Substitutions in an antibody Fv directed at a Campylobacter helix-turn-helix protein

The target was a helix-turn-helix domain-containing protein from Campylobacter, with the sequence: MITKSQAKHSLELVASLLVKNGKVSFLEIFGEYGVRGLAQRIKELREIGFNIATFSVRGNCIYELIKAPKEHEKLIAQYRINLAKKRKIRKEFLSA

The starting Fv, its heavy (HC) and light (LC) chains each numbered sequentially, was: VH: EVTLKESGPALVKPTQTLTLTCTFSGFSLSTDKVDVGWIRQPPGKALEWLANILSSDYKFYNPSLKNRLTISKDTSKNQVVLTMTNMDPVDTATYYCARTEKRTFDVWGQGTMVTVSS VL: DIQMTQSPSSLSASVGDRVTITCLASEDIFNNLAWYQQKPGKAPKLLIYAADTLQSGVPSRFSGSGSGTDYTLTISSLQPEDFATYYCQQFQTAPQTFGGGTKVEIK

Co-folded model of the target and the binder:
């Protein structure tokens, strides 16, 4: 089971599987890697600039990489940094 | 150079089954990983997607026509076959086969006009 | 199913004009959109995929833009050979659906 702190590793994992294999499915990533929340990772990759299409085959949701952005590894790293900054800002806001 | 050519009857009577064949040149279904789709266009109207068959043999059908469509491939003849049952005059259209790349249709056949009438 | 609303249905323009065609999707398609050109009596030709990526061999006067639900095809300087009908297609999810088409007539 992936812990909440490991969610950022799941983002890089999903991205690498999409780039390497062209697609990723819920059944594969949960069964082989124990990753939950595939749909949220896909949403995050789309925000980063990945073009990812979706289809279902017999209840298995499959995500297919259409196009990765240039320097996608750098963009993922920057996304993780920005998320950490937003988390810090939100925490400070809630404590005010 | 990859080319596709549709073949089949120009005239079909209502209730009959239409069989269309897409034949490839410059490409091999047995050795190359290619996806193929079928699209139709009624005279003067918009394009309508019918079906895709992936290189993995996964098949996807337009849900509005799912019970009427069958797509298959014959790698020995380098062909993809579409069958559509219970034809009706509203099915009169030009039928295209096309190579699918990343879910878009990057190479099209010339199309074959199929008229459905008594 | 994702509905594609294409506008205008037709337009007339002169050679050299800038032409803009729009497609609205009924839900976010995450830039998973293609544009096709179809000349009378011919099969469609892929121009643009992934909303903004020009297919090889397509003149640079064609460009695509947009995001979310709103997408645009632009022809920066209309040429006589651009007289055609243009279709958008979403490929975010099945069934892939096409817009109703925009017929471009040259004055």
């Amino acid at each position: 089971m992936i812990t909440k702190s490991q969610a950022k590793h799941s983002l890089e994992l999903v991205a690498s599987l999409l780039v390497k294999n062209g697609k990723v499915s819920f059944l594969e990533i949960f069964g082989e890697y124990g990753v939950r929340g595939l749909a949220q990772r896909i949403k995050e990759l789309r925000e980063i600039g990945f073009n990812i299409a979706t289809f279902s085959v017999r209840g298995n949701c499959i995500y297919e990489l259409i196009k990765a952005p240039k320097e996608h590894e750098k963009l993922i790293a920057q996304y993780r940094i920005n998320l950490a900054k937003k988390r810090k800002i939100r925490k400070e806001f809630l404590s005010a | 150079e990859v080319t596709l050519k549709e073949s089949g009857p120009a005239l079909v009577k209502p209730t009959q089954t239409l069989t269309l064949t897409c034949t490839f040149s410059g490409f091999s279904l047995s050795t190359d990983k290619v996806d193929v789709g079928w699209i139709r266009q009624p005279p003067g109207k918009a394009l309508e997607w019918l079906a895709n068959i992936l290189s993995s043999d996964y098949k996807f059908y337009n849900p509005s026509l799912k019970n009427r469509l069958t797509i298959s491939k014959d790698t020995s003849k380098n062909q993809v076959v579409l069958t559509m049952t219970n034809m009706d005059p509203v099915d009169t259209a030009t039928y295209y086969c096309a190579r699918t790349e990343k879910r878009t249709f990057d190479v099209w056949g010339q199309g074959t006009m199929v008229t459905v009438s008594s | 199913d994702i509905q594609m609303t294409q506008s205008p249905s037709s337009l007339s323009a002169s050679v050299g004009d800038r032409v803009t065609i729009t497609c609205l999707a009924s839900e976010d398609i995450f830039n998973n959109l293609a544009w096709y050109q179809q000349k009378p009596g011919k099969a469609p030709k892929l121009l643009i995929y992934a909303a903004d990526t020009l297919q090889s061999g397509v003149p640079s006067r064609f460009s695509g833009s947009g995001s979310g639900t709103d997408y645009t095809l632009t022809i920066s300087s209309l040429q006589p050979e651009d007289f055609a009908t243009y279709y958008c297609q979403q490929f975010q999810t099945a069934p892939q659906t096409f817009g109703g088409g925009t017929k471009v007539e040259i004055k």

All structures and outcomes were predicted rather than measured, and real binding may differ.

1. With HC Phe60→Leu, HC Arg103→Lys and LC Asp52→Phe, the predicted interface was far worse than that of the starting design. HC Arg103, in CDR-H3, had lain against target Ala53 and Phe55, hydrogen-bonded to the Thr54 backbone and formed a salt bridge with Glu64. HC Phe60 had covered target Phe55 and Val57, while LC Asp52 had only grazed target Lys67. The variant could not be placed reliably, and the loss could not be assigned to one substitution.

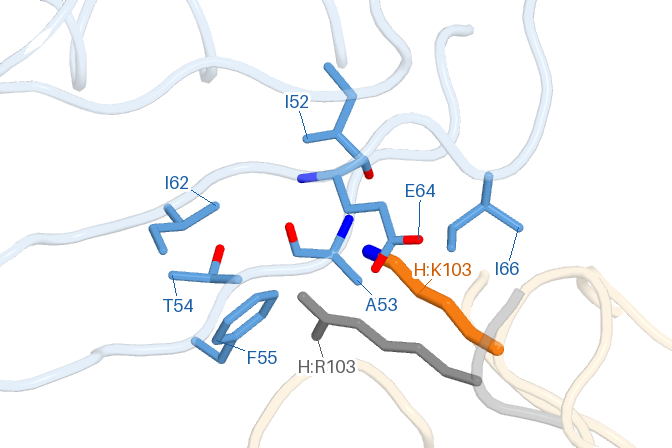
HC Arg103→Lys overlaid on the earlier pose near target Thr54, Phe55 and Glu64, with the old side chain gray, the new one orange and target residues blue. Dashes in these pictures mark polar contacts in a single prediction; the text goes by what most predictions agree on, which may be fewer bonds.

2. HC Lys102→Ile, LC Asn32→Trp and LC Thr93→His were introduced together, and predicted binding declined steeply from that of the starting design. The original residues had hydrogen-bonded to the target backbone at Leu65, Ile52 and Thr54, respectively. No dependable binding mode emerged. Exposed backbone groups on a strand generally suit polar partners, so bulky or nonpolar replacements may have left them unsatisfied.

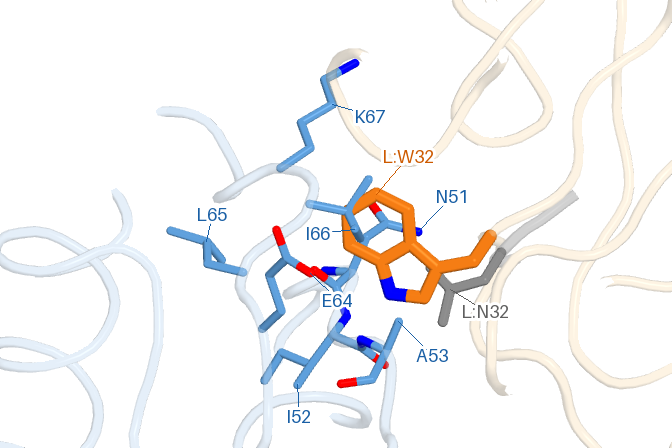
LC Asn32→Trp overlaid on the earlier pose near target Asn51, Ile52 and Ala53.

3. LC Ala94→Met, applied to the starting design, yielded a binder predicted to be tighter. Alanine at this CDR-L3 position had made no consistent contact, whereas methionine just reached target Thr54 and Phe55. Its longer, flexible side chain may have added some nonpolar cover, although such light contact explained the gain only weakly. The substitution was carried forward.

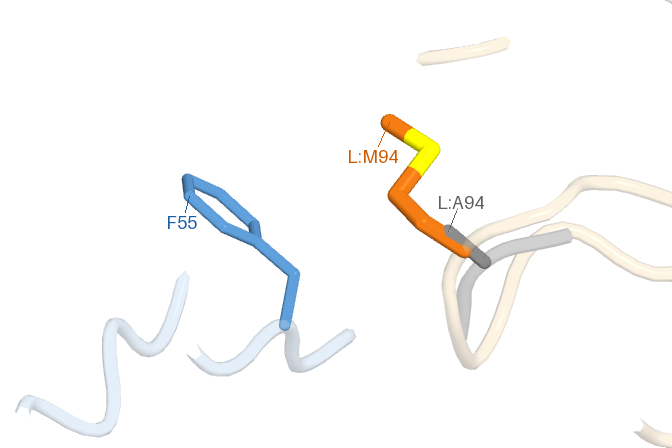
LC Ala94→Met with target Phe55.

4. With HC Arg103→Leu alone, the modelled interface was far worse than that of the best design so far. Arginine had rested against target Ala53, Thr54, Phe55 and Glu64, and the variant had no reliable position on the target. Leucine could supply neither the hydrogen bond to the Thr54 backbone nor the salt bridge to Glu64, which probably mattered in these surroundings.

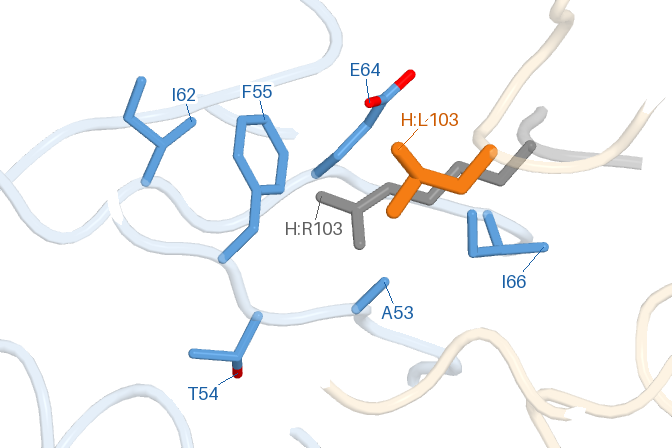
HC Arg103→Leu with target Ala53, Thr54, Phe55 and Glu64.

5. HC Tyr58→Asp, HC Arg103→Trp and LC Gln96→Leu were combined, and the expected outcome for binding was a large decline. HC Trp103 lay against target Phe55 and hydrogen-bonded to Glu64, but lacked the salt bridge and the bond to Thr54. HC Asp58 gave up the tyrosine's contact with target Val57, and LC Leu96 only brushed target Phe55. Elsewhere, LC Asn31 gained a backbone hydrogen bond to target Asn51 and LC Met94 settled against target Phe55, while LC Asn32 lost its packing with target Ala53 and LC Gln92 a hydrogen bond to target Thr54.

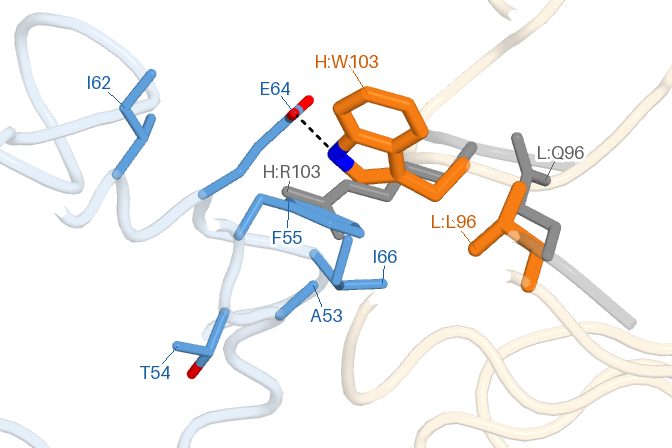
HC Arg103→Trp and LC Gln96→Leu with target Thr54, Phe55 and Glu64.

6. HC Arg103→Leu, LC Phe30→Met and LC Phe91→Met yielded a binder predicted to be much looser than the best design so far. LC Phe30 had lain against target Arg46, and LC Phe91 against target Ile66. The modelled complex was too uncertain to show new contacts. The methionines thus failed to rescue HC Leu103, although their own effects remained unknown.

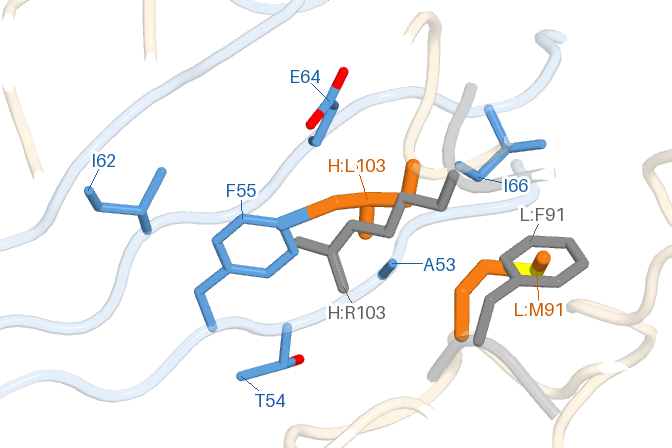
HC Arg103→Leu and LC Phe91→Met with target Phe55, Glu64 and Ile66.

7. For HC Phe60→Ala, HC Lys102→Leu and LC Ala50→Asn, the computed interface was far poorer than that of the best design so far. HC Phe60 had contacted target Phe55, HC Lys102 had engaged the target's Leu65 backbone and Ile66, and LC Ala50 had lightly touched target Asn51 and Ile66. No trustworthy arrangement was found. Losing an aromatic surface and a hydrogen-bond donor together was a plausible cause.

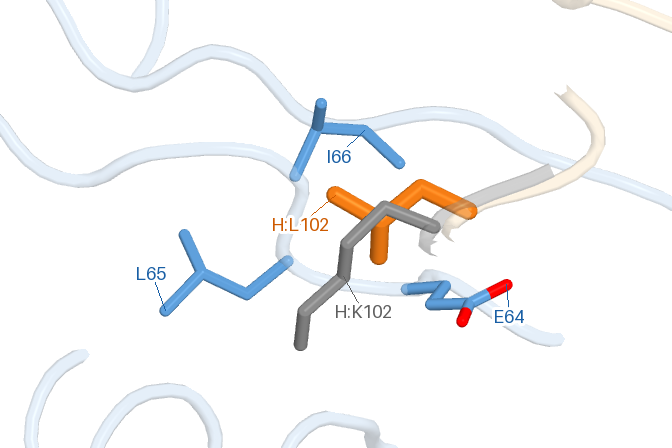
HC Lys102→Leu overlaid on the earlier pose near target Glu64, Leu65 and Ile66.

8. HC Tyr58→Asp, HC Arg103→Leu and LC Phe91→Val were made together, and the predicted outcome for binding was an improvement. HC Asp58, in CDR-H2, kept contact with target Val57 and added a salt bridge to Arg58 in the adjoining target loop. HC Leu103 retained only the arginine's packing against target Phe55, while LC Val91 merely grazed target Ala53 and Ile66. HC Leu54 now met target Phe55, and both LC Asn32 and the LC Asn31 backbone gained hydrogen bonds to target Asn51. LC Asn32 lost its contact with target Ala53, and LC Gln92 a hydrogen bond to target Thr54. Because HC Leu103 had fared badly in steps 4 and 6, and HC Asp58 had found no partner in step 5, the benefit appeared to depend on the combination. The smaller valine may have let the surfaces settle differently, but it was never tested alone. All three substitutions were carried forward.

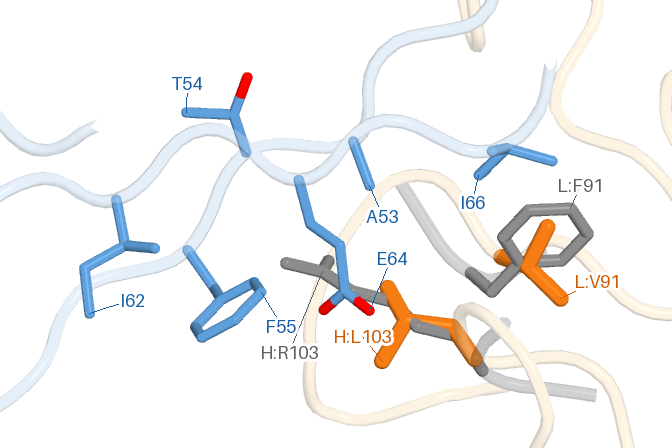
HC Arg103→Leu and LC Phe91→Val with target Ala53, Phe55 and Ile66.

9. LC Phe30→Tyr yielded a binder predicted to be about equivalent to the best design so far. Either ring at this CDR-L1 position lay against target Arg46, a pairing that generally suits arginine's flat, charged group. The added hydroxyl brought no evident advantage, and phenylalanine was retained.

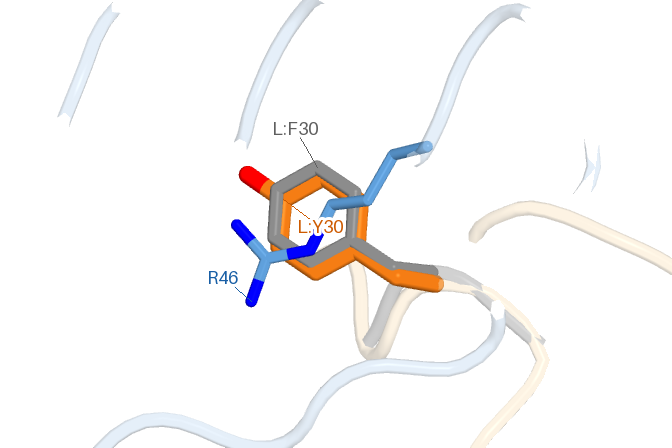
LC Phe30→Tyr with target Arg46.

10. With LC Gln96→Pro, the predicted interface was far worse than that of the best design so far. Neither residue contacted the target consistently, and the only new contact was between HC Leu103 and target Glu64, so the contacts did not readily explain the result. Proline, which restricts the backbone and lacks an amide hydrogen, may have disturbed CDR-L3.

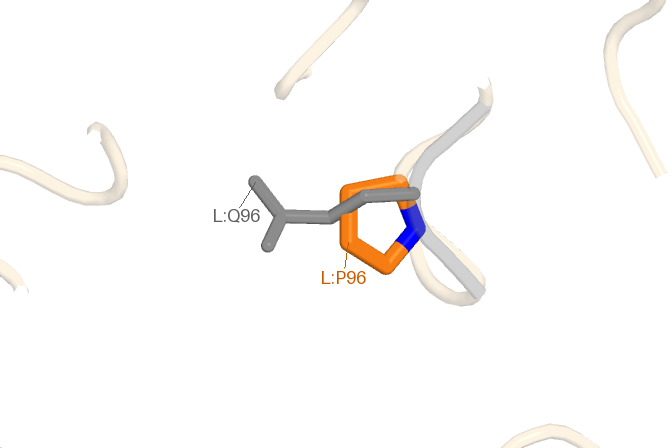
LC Gln96→Pro, with no target residue near enough to be drawn.

11. HC Thr104→Asn, LC Phe30→Tyr and LC Gln96→Leu were introduced, and expected binding was essentially unchanged. HC Asn104 just reached target Ile66, LC Tyr30 preserved the contact with target Arg46, and LC Leu96, like glutamine, had no steady partner. LC Gln92 gained hydrogen bonds to target Arg46 and Thr54, while HC Leu54 lost contact with target Phe55. The tolerance of leucine suggested that step 10 reflected the arrival of proline more than the loss of glutamine. None of these substitutions was kept.

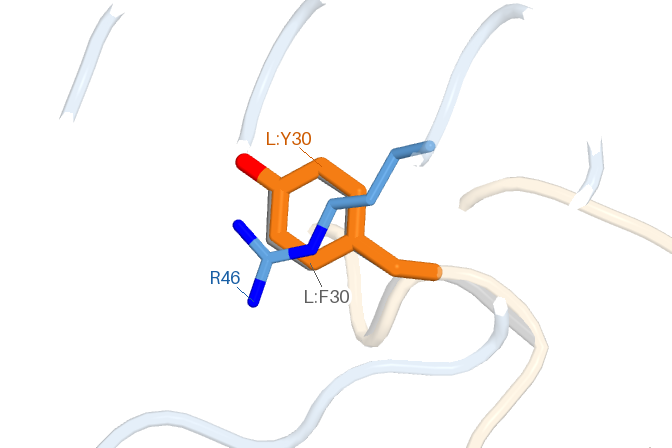
LC Phe30→Tyr beside target Arg46.

12. HC Phe60→Leu yielded a binder computed to be on a par with the best design so far. Like phenylalanine, leucine at this CDR-H2 position covered target Phe55 and Val57, suggesting that a sizeable hydrophobic side chain sufficed here without a ring. HC Leu103 gained contact with target Glu64, and HC Leu54 lost contact with target Phe55. The substitution was not adopted.

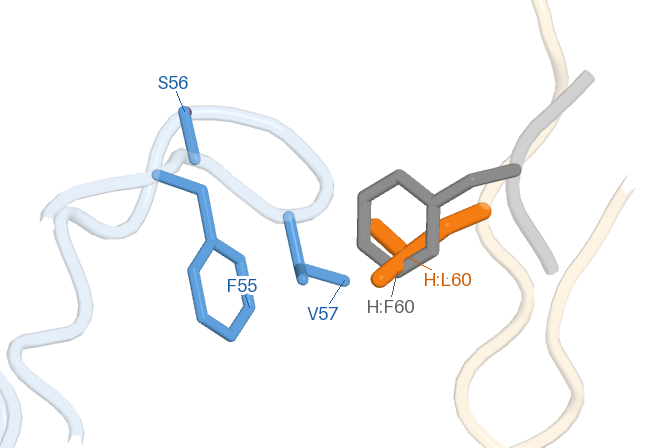
HC Phe60→Leu with target Phe55, Ser56 and Val57.

13. For HC Lys102→Phe, LC Asp52→Lys and LC Thr93→Leu, the modelled interface was much worse than that of the best design so far. HC Lys102 had rested on target Ile66, LC Asp52 had grazed target Lys67, and LC Thr93 had hydrogen-bonded to the target's Thr54 backbone. The variant's placement was uncertain. Removing the threonine hydroxyl and bringing a positive charge near target Lys67 could both have contributed.

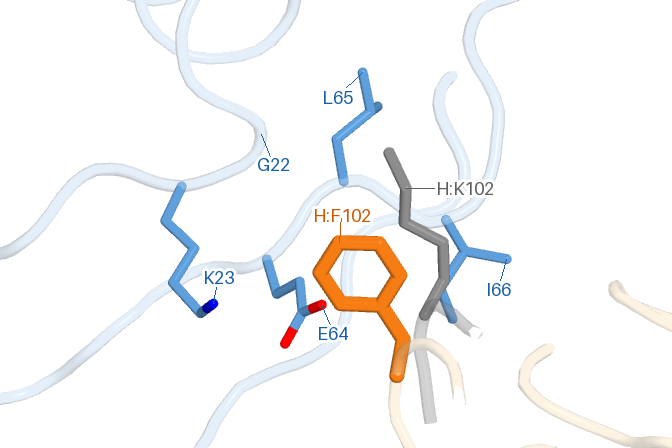
HC Lys102→Phe overlaid on the earlier pose near target Lys23, Glu64, Leu65 and Ile66.

14. HC Ser30→Ala was made in CDR-H1, and the predicted outcome for binding was no appreciable change. Neither residue made lasting contact with the target, so the hydroxyl was probably dispensable. Serine was retained.

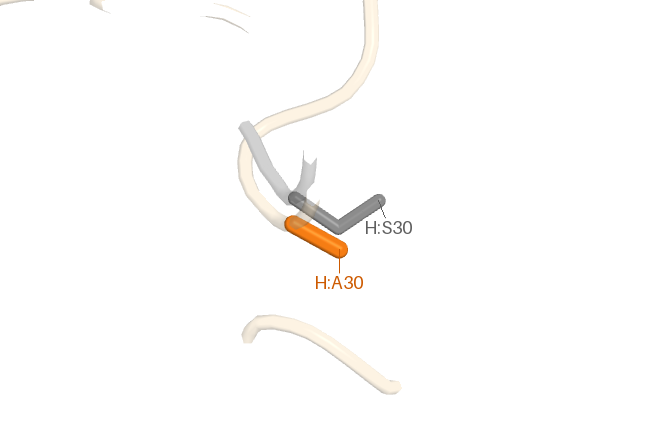
HC Ser30→Ala, with no target residue near enough to be drawn.

15. HC Phe60→Val, LC Asn32→Met and LC Gln92→Leu yielded a binder expected to be far looser than the best design so far. HC Phe60 had covered target Phe55 and Val57. LC Asn32 had hydrogen-bonded to target Asn51 and the Ile52 backbone while touching Ile66, and LC Gln92 had paired with target Thr54 backbone to backbone. No convincing complex was obtained. Methionine's inability to replace the asparagine's hydrogen bonds was one possible cause, although no substitution was isolated.

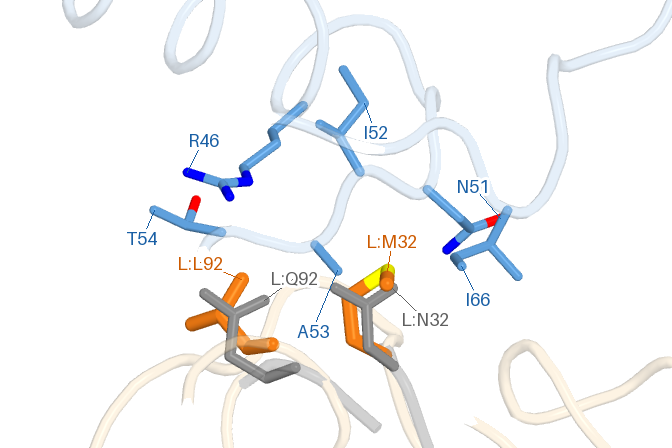
LC Asn32→Met and LC Gln92→Leu with target Arg46, Asn51, Ile52 and Thr54.

The best design overall came from step 8 and carried HC Tyr58→Asp, HC Arg103→Leu, LC Phe91→Val and LC Ala94→Met. It was predicted to bind far better than the starting design, with moderate confidence in its modelled interface.

Its sequence was: VH: EVTLKESGPALVKPTQTLTLTCTFSGFSLSTDKVDVGWIRQPPGKALEWLANILSSDDKFYNPSLKNRLTISKDTSKNQVVLTMTNMDPVDTATYYCARTEKLTFDVWGQGTMVTVSS VL: DIQMTQSPSSLSASVGDRVTITCLASEDIFNNLAWYQQKPGKAPKLLIYAADTLQSGVPSRFSGSGSGTDYTLTISSLQPEDFATYYCQQVQTMPQTFGGGTKVEIK

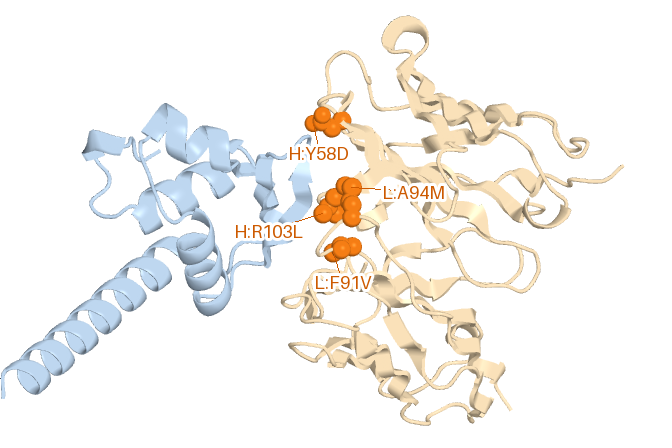
The final complex, with the target pale blue, the binder pale orange and the side chains that differ from the start as orange spheres.

Overall, the predictions favored hydrophobic cover over the target's strands, combined with polar partners for their backbone. HC Leu54, Phe60 and Leu103 surrounded target Phe55, with HC position 60 also covering target Val57 and accepting leucine. Target Ile66 met HC Lys102 and LC Asn32. Hydrogen bonds to target Asn51, Ile52 and Thr54 came from the compact polar side chains of LC Asn32 and Thr93 and the backbones of LC Asn31 and Gln92. Among the target's basic residues, Arg58 paired with an acid at HC position 58, Arg46 with an aromatic ring at LC position 30, and Lys67 with LC Thr53 and Ala50. Methionine was preferred to alanine at LC position 94.

The predictions disfavored proline at LC position 96 and every combination that put bulky or nonpolar replacements at LC Asn32, LC Thr93 or HC Lys102, although those positions were never varied alone. Replacing HC Arg103 was favored only when leucine was accompanied by HC Asp58 and LC Val91, so these three were best treated as a set. HC Asp35 remained close to the like-charged target Glu64, a possible repulsion that no step examined.